The target is an ANTAR domain-containing protein from Acuticoccus, possibly just one domain of it.

Target sequence: MADAGPGRAALDRLTGPLENVAALLCFVAGDGWDEARADVIVRLHQVGNRRDVADAIRTAERTVRAEIDAATAIDHLADKLRRRLDGAERACITDMVSKVAYAGSNSSTRASRAVARLLKG

Starting nanobody, numbered sequentially along the chain rather than by an antibody scheme: QVQLVESGGGLVQAGGSLRLSCAASGRYFSYLNVAWFRQAPGKEREFVAAVEDDDDTHYADSVKGRFTISRDNAKNTVFLQMNSLKPEDTAVYYCAATLLDPDSYSEEEFDYWGQGTQVTVSS

The two are predicted to dock like this:
Amino acid sequence: MADAGPGRAALDRLTGPLENVAALLCFVAGDGWDEARADVIVRLHQVGNRRDVADAIRTAERTVRAEIDAATAIDHLADKLRRRLDGAERACITDMVSKVAYAGSNSSTRASRAVARLLKG
Amino acid sequence: QVQLVESGGGLVQAGGSLRLSCAASGRYFSYLNVAWFRQAPGKEREFVAAVEDDDDTHYADSVKGRFTISRDNAKNTVFLQMNSLKPEDTAVYYCAATLLDPDSYSEEEFDYWGQGTQVTVSS
């Protein structure tokens, strides 16, 4: 968990907003991602073109498999999004995070963590 | 979740026709890209045809002109009309789907798979 090796490097490679949102939703959903995946994809199609959404989801899924500590990843991604996006965009992402909160065993706690970071300041 | 159920397979003589159906469950059918793959004994699974959510179609060279893929959004069903069948078309046919745009139509790009239906073309 203090290891900044390949996991941190994978997070740093996520440069686009859609990639960061997709990764955040994957980490929040956790073990519930398979259940939440379809709803997330359909929602992301409302804010991104189909190619970009496909690339973002595939990249996010690879990133999550890099065995990164979920709490660390959520904090990093949510802080990045908060700093890069305006209030309306952050509210949109907060809504998406809230919708995956039911998906897995730790998703509610992870969603609360992400929302707190997105709405900070 | 998306569930796919194939039907319409069977035994047919060379030159004959079959129509395969892939019924999809769920509320996201209009967002699905649906493909048929097939696997002959001892061979790798190969792409046959796809219909995208905007009704664009794609075919493997080996089936162009003989097979027609279509979708019926009212019935949540994708069809594969197979005409002029050859013994080389003998395979298990799989329906597969994804909500993401496919690039190469490789099997790794498809997330949901049916159980397969056998098509046997006798000479």

All structures and outcomes here were computed with a predictive model, not measured, and real binding may differ.

The first variant, Tyr28→Asp in the nanobody's CDR1, was predicted to impair binding severely. The tyrosine had lain against Ala38, Asp39 and Val42 of a target helix and made a hydrogen bond to Asp39. With aspartate there, the model could not place the nanobody reliably. Removing the ring and setting a negative charge beside an acidic target residue probably both hurt. The starting design remained the baseline.

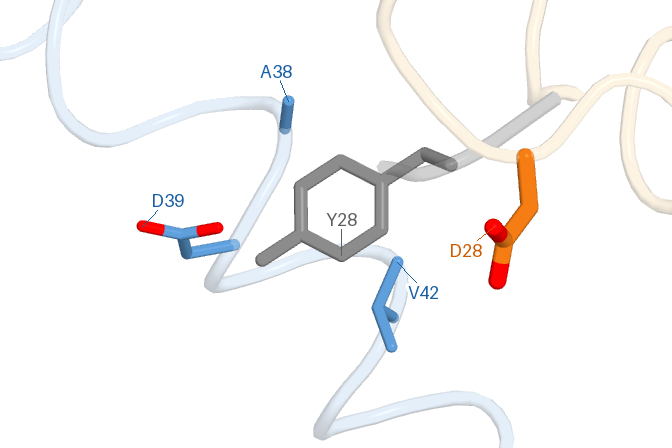
Tyr28→Asp beside target Ala38, Asp39 and Val42, with the old side chain in gray, the new one in orange and target residues in blue. Here and below, any dashes link polar atoms that lie close in one sampled model; the text counts only contacts that most of the models share.

With Asp55→Gly/Pro102→Ile, computed binding went up, and this variant became the baseline. Neither Asp55 in CDR2 nor its replacement made a lasting contact with the target. In CDR3, Pro102 had only grazed target Arg58, and isoleucine lost even that. The contacts do not explain the gain. Both changes alter backbone freedom and may have let the loops settle better, but their effects could not be separated.

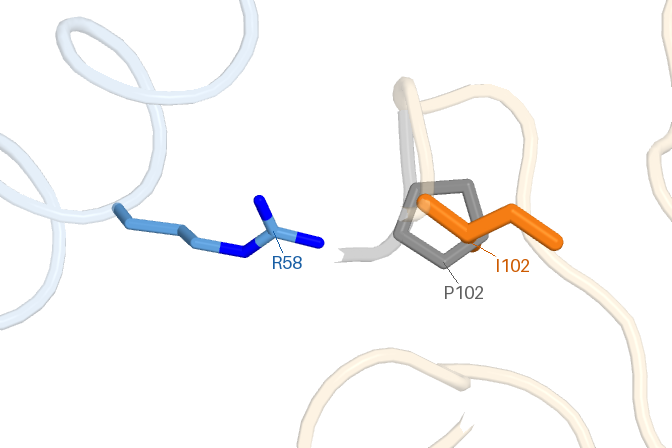
Pro102→Ile near target Arg58.

Leu100→Asp, in CDR3, ranked far worse and was dropped. The leucine had nestled among Ile41, Ala54, Ile57 and Arg58 of the target, a largely nonpolar patch spanning two helices. The variant had no dependable binding mode. Even with an arginine nearby, a carboxylate was probably too costly to strip of water and bury there.

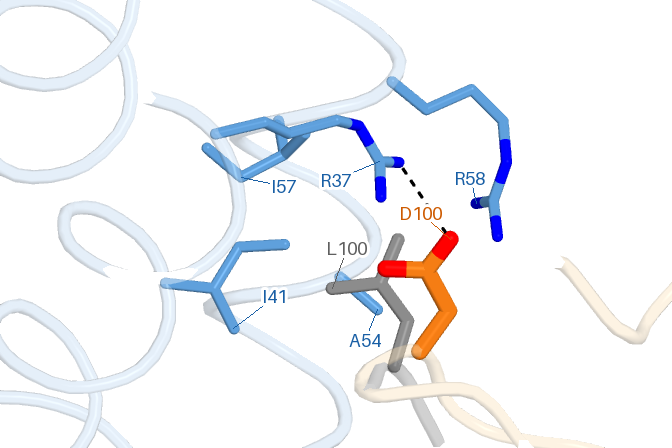
Leu100→Asp among target Arg37, Ile41, Ala54, Ile57 and Arg58.

The same change one residue earlier, Leu99→Asp, sharply decreased predicted affinity. Leu99 had covered target Ala38 and Ile41, which offer no side-chain partner for a charge, and again the model found no convincing complex. The two adjacent leucines appeared to form a hydrophobic core around target Ile41, and both stayed in the baseline.

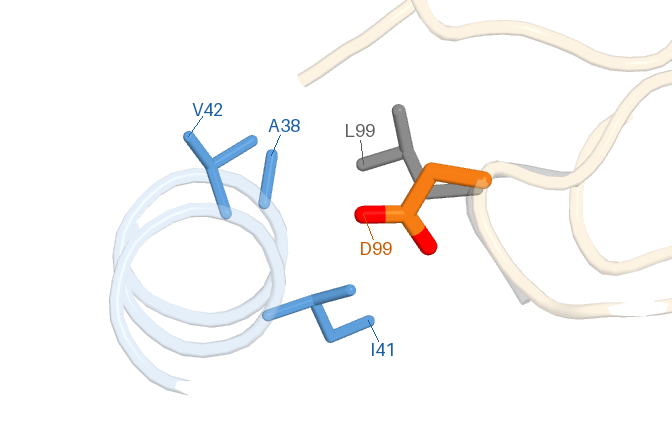
Leu99→Asp, with the variant superimposed on the earlier design's pose, near target Ala38, Ile41 and Val42.

For Tyr31→Gln/Leu100→Thr, computed binding fell steeply, and the pair was discarded. Tyr31 in CDR1 had rested on target Val42, while Leu100 had filled the patch between the helices. The variant's placement was too uncertain for new contacts to be read. A short, polar threonine would plausibly leave that patch underfilled, though the glutamine may also have contributed.

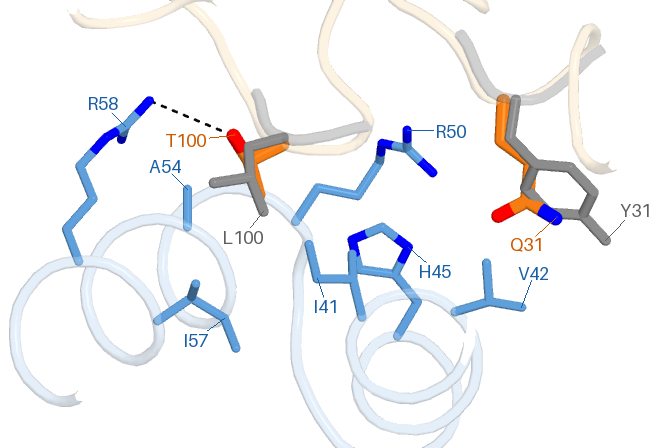
Tyr31→Gln/Leu100→Thr with surrounding target residues, including Ile41, Val42, Ala54, Ile57 and Arg58.

Tyr105→Phe left predicted affinity essentially unchanged. This CDR3 position had no regular contact with the target as either residue, so the lost hydroxyl apparently had no role at the interface. The baseline kept its tyrosine.

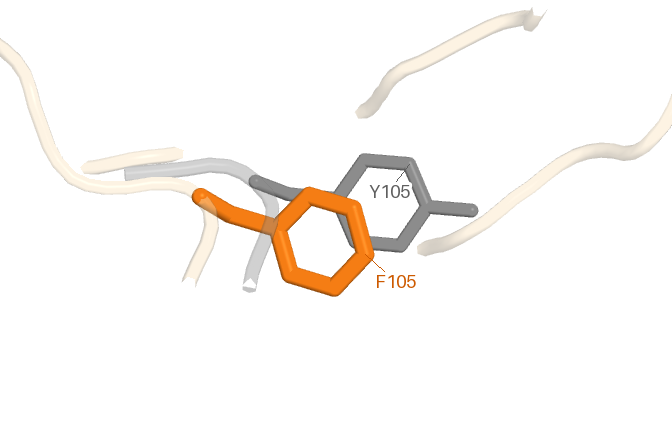
Tyr105→Phe, with no target residue close enough to be drawn.

Asn33→His/Asp101→Glu was predicted to improve binding, and both changes entered the baseline. In CDR1, histidine brushed target Arg50 just as asparagine had. In CDR3, Asp101 had lain against Arg50 and formed a salt bridge with it. Glutamate kept the packing and showed a backbone hydrogen bond to target Arg58, but not the bridge. A longer acid may fit this basic surface more comfortably, although the contacts gave no clear explanation and neither change was tried alone.

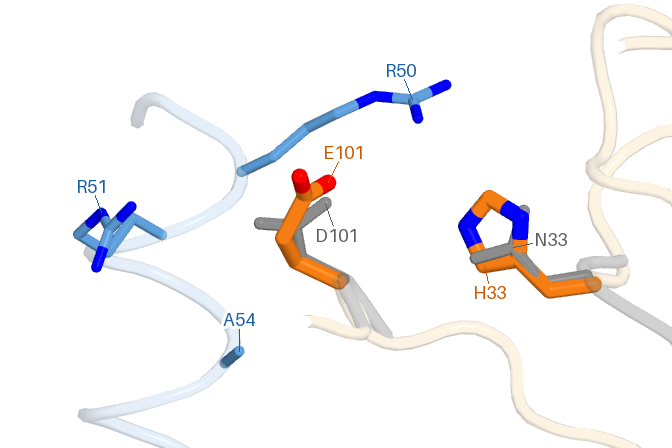
Asn33→His/Asp101→Glu near target Arg50, Arg51 and Ala54.

His33→Tyr/Glu108→Ser ranked about level with the baseline and was not adopted. Tyrosine turned the glancing contact with target Arg50 into a hydrogen bond, and the nanobody's Glu101 gained a salt bridge to target Arg51. Position 108, in CDR3, stayed clear of the target. The added polar contacts brought no net benefit, perhaps because exposed groups give up similar interactions with water to make them.

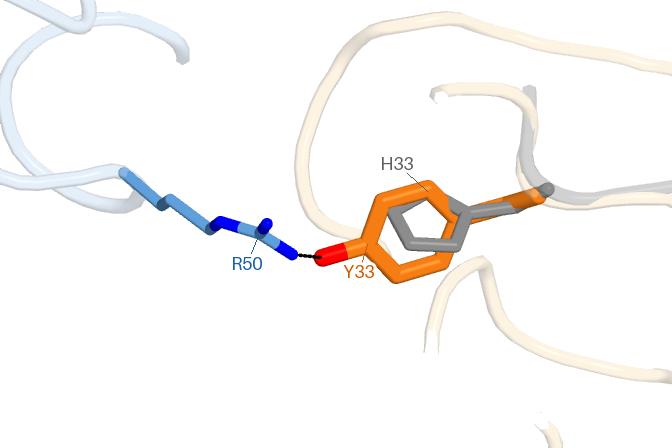
His33→Tyr beside target Arg50.

On its own, Glu108→Ser also made no real difference to computed binding. Neither side chain engaged the target, and the baseline stood. This made it unlikely that the serine had been masking a gain from Tyr33 in the previous variant.

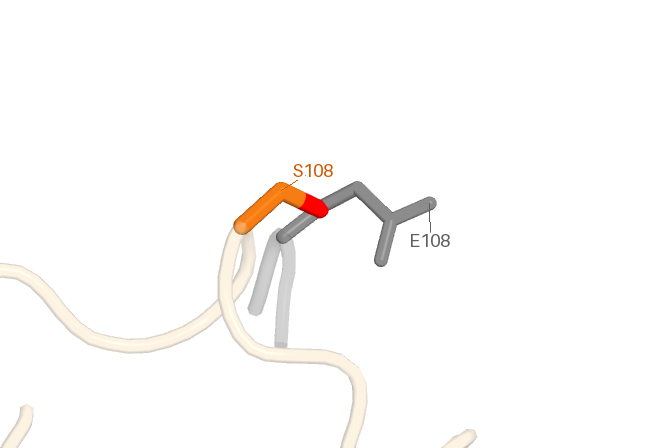
Glu108→Ser, with no target residue near enough to be shown.

Predicted affinity decreased greatly with Arg27→Phe. In the baseline, this CDR1 arginine had formed a salt bridge with target Asp39, whereas phenylalanine made no persistent contact. The nanobody's His33 picked up a hydrogen bond to target Arg50, but that did not compensate. This acidic edge of the site seemed to need a positive partner, and the arginine was retained.

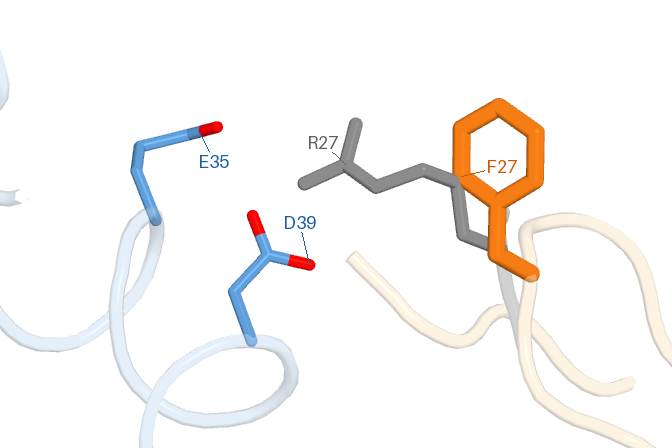
Arg27→Phe near target Glu35 and Asp39.

Tyr28→Gln/Leu99→Phe ranked much worse and was set aside. It disturbed two residues that had shared target Ala38, with Tyr28 also reaching Asp39 and Val42, and Leu99 reaching Ile41. No trustworthy arrangement of the complex emerged. Glutamine can form hydrogen bonds but lacks the broad face of a ring, which makes it a plausible cause, though this pair could not establish that.

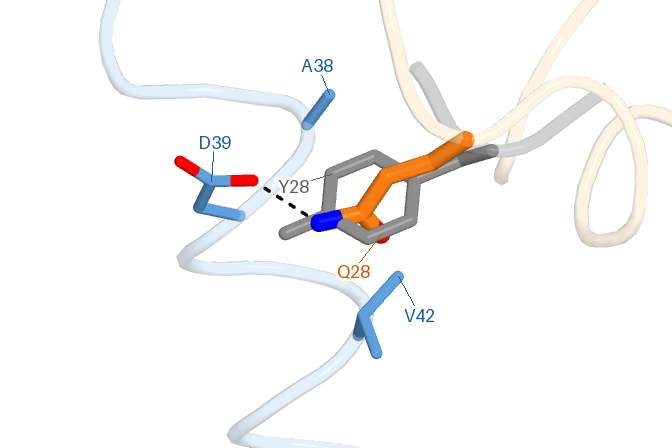
Tyr28→Gln beside target Ala38, Asp39 and Val42.

Computed binding went down with Asp53→Gln/Glu101→Gln, so both acids stayed. Asp53 in CDR2 had made a salt bridge with target Arg50, and glutamine merely leaned on it. Gln101 preserved the glutamate's packing on Arg50 and its backbone hydrogen bond to target Arg58. With those contacts intact, the likeliest cause was the loss of negative charge facing the target's arginines, though each position's share was unknown.

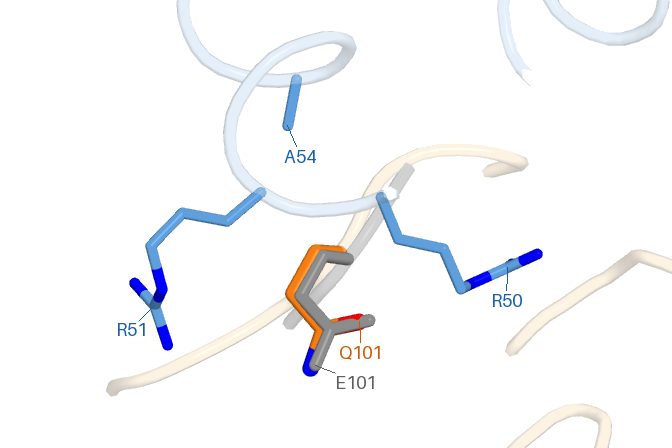
Glu101→Gln near target Arg50, Arg51 and Ala54.

Tyr112→Trp, at the end of CDR3, was predicted to impair binding badly. The tyrosine had made a hydrogen bond to target Arg37, which tryptophan hardly reached. An indole is bulkier and has no hydroxyl to accept a bond from arginine, so both shape and chemistry may have mattered. The change was not kept.

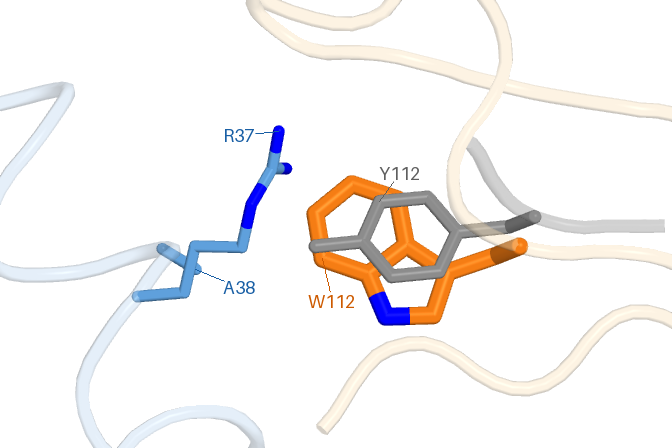
Tyr112→Trp near target Arg37 and Ala38.

Tyr31→Lys increased predicted affinity and gave a new baseline. Lysine still lay against target Val42, presumably through its aliphatic stem, and the nanobody's His33 gained a hydrogen bond to target Arg50. Position 31 evidently did not need a ring. The added positive charge may have suited the nearby acidic part of the target, but no salt bridge appeared to support that idea.

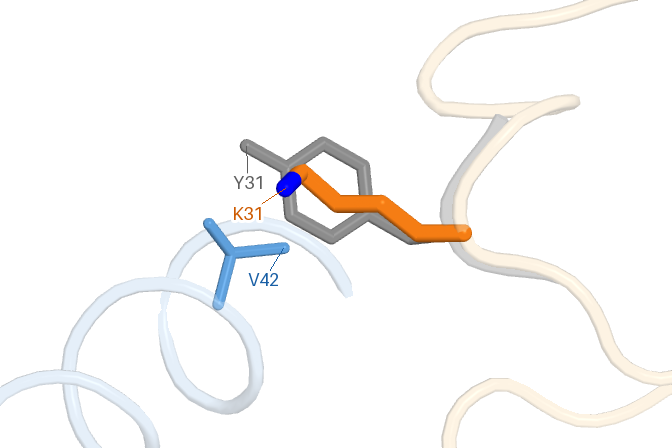
Tyr31→Lys against target Val42.

A large drop in computed binding followed Tyr28→Gln/Asp111→Ser, which was rejected. Gln28 only skimmed target Asp39 and Val42, losing the tyrosine's hydrogen bond and its contact with Ala38. Asp111 in CDR3 had both packed and paired its charge with target Arg37, while serine made only marginal contact. Two attachment points on the same target helix were thus weakened at once.

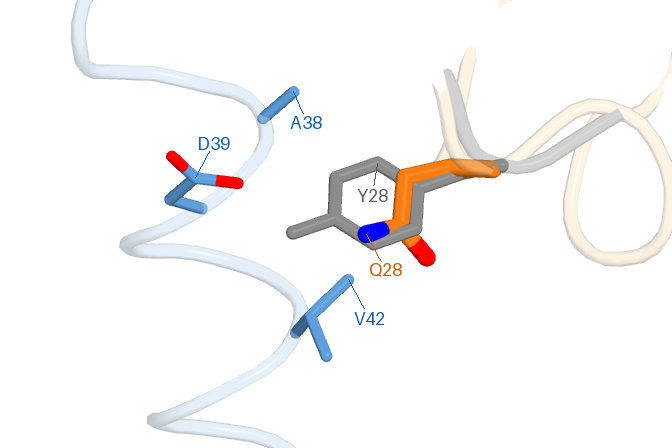
Tyr28→Gln alongside target Ala38, Asp39 and Val42.

Asp111→Ile ranked worse, though less drastically than that pair. Isoleucine maintained the packing against target Arg37 but could not form the salt bridge. This suggested that the charge itself was useful and that nonpolar contact was no substitute, so aspartate remained.

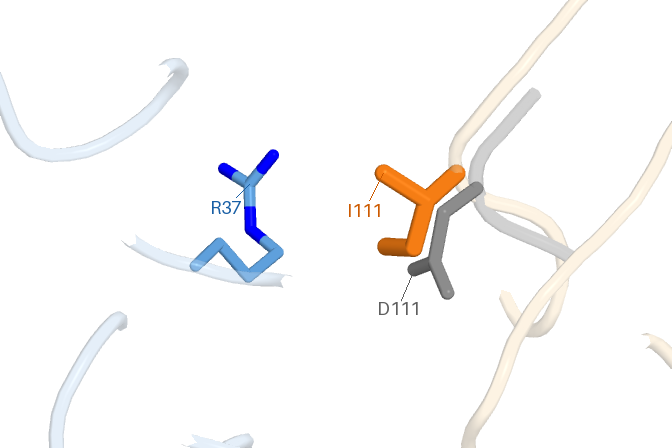
Asp111→Ile against target Arg37.

With Leu99→Tyr, predicted affinity held about steady, and the baseline kept leucine. Tyrosine covered the same target residues, Ala38 and Ile41, and the nanobody's Tyr112 regained its hydrogen bond to target Arg37. Position 99 therefore seemed to have room for a ring. In hindsight, this pointed to the glutamine as the likelier problem in Tyr28→Gln/Leu99→Phe.

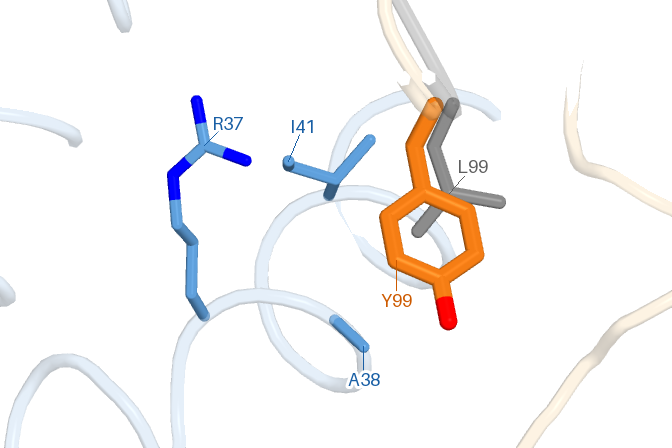
Leu99→Tyr near target Arg37, Ala38 and Ile41.

Tyr28→Arg/Leu99→Gly was predicted to impair binding heavily and was not carried forward. Both original side chains had covered the nonpolar stretch formed by target Ala38, Ile41 and Val42, and without them the model could not settle on a complex. Arginine might in principle pair with target Asp39, but any such benefit was apparently outweighed by losing the ring, the leucine side chain or both.

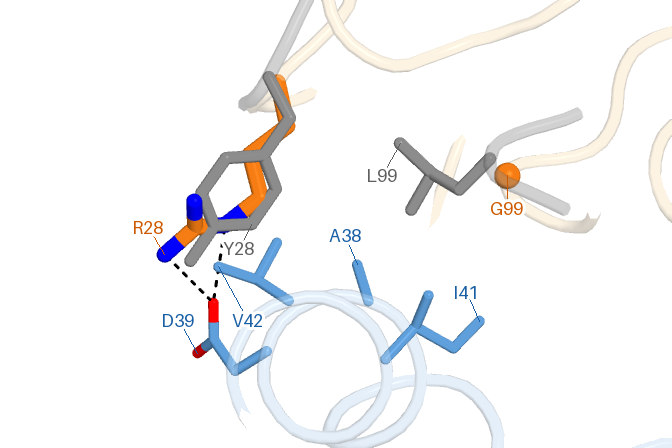
Tyr28→Arg/Leu99→Gly near target Ala38, Asp39, Ile41 and Val42.

The best design overall carried Tyr31→Lys/Asn33→His/Asp55→Gly/Asp101→Glu/Pro102→Ile. It ranked far better than the start, and its interface was predicted with confidence. In that model, the nanobody's Glu101 lay against target Arg50 and Arg51 and did form a salt bridge with Arg50, while the backbones of Glu101 and Glu109 took part in hydrogen bonds to target Arg58.

Final sequence: QVQLVESGGGLVQAGGSLRLSCAASGRYFSKLHVAWFRQAPGKEREFVAAVEDDGDTHYADSVKGRFTISRDNAKNTVFLQMNSLKPEDTAVYYCAATLLEIDSYSEEEFDYWGQGTQVTVSS

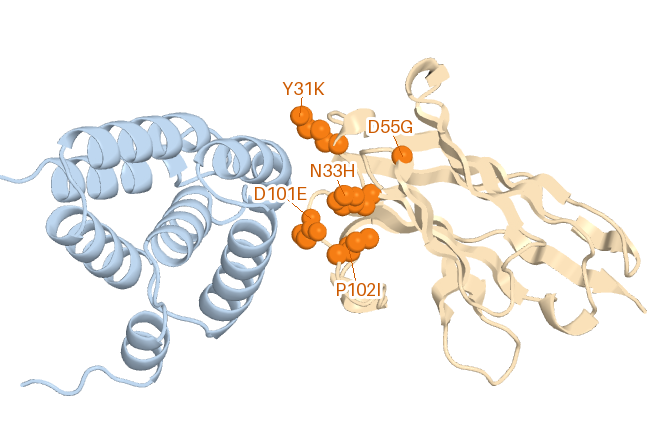
The whole final complex, with the target in pale blue, the nanobody in pale orange and the side chains that differ from the start as orange spheres.

For this target, the predictions favored a hydrophobic center flanked by matched charges. The center was carried by the nanobody's Tyr28 over target Ala38, Asp39 and Val42, by leucine or tyrosine at 99 over target Ala38 and Ile41, and by Leu100 between the helices. Around it, they favored Arg27 opposite target Asp39, Asp111 and Tyr112 toward target Arg37, and the acids Asp53 and Glu101 opposite target Arg50. Lysine was preferred to tyrosine at nanobody position 31, and histidine and tyrosine seemed comparable at 33. Gly55 and Ile102 helped as a pair without lasting contacts, while the changes at 105 and 108 mattered little.

The predictions argued most strongly against acids at nanobody positions 28, 99 and 100, and every variant that replaced Tyr28 or Leu100 ranked far worse. They also disfavored tryptophan at 112 and the removal of charges that pair with target Asp39, Arg37 or Arg50, even where the replacement still packed against the target.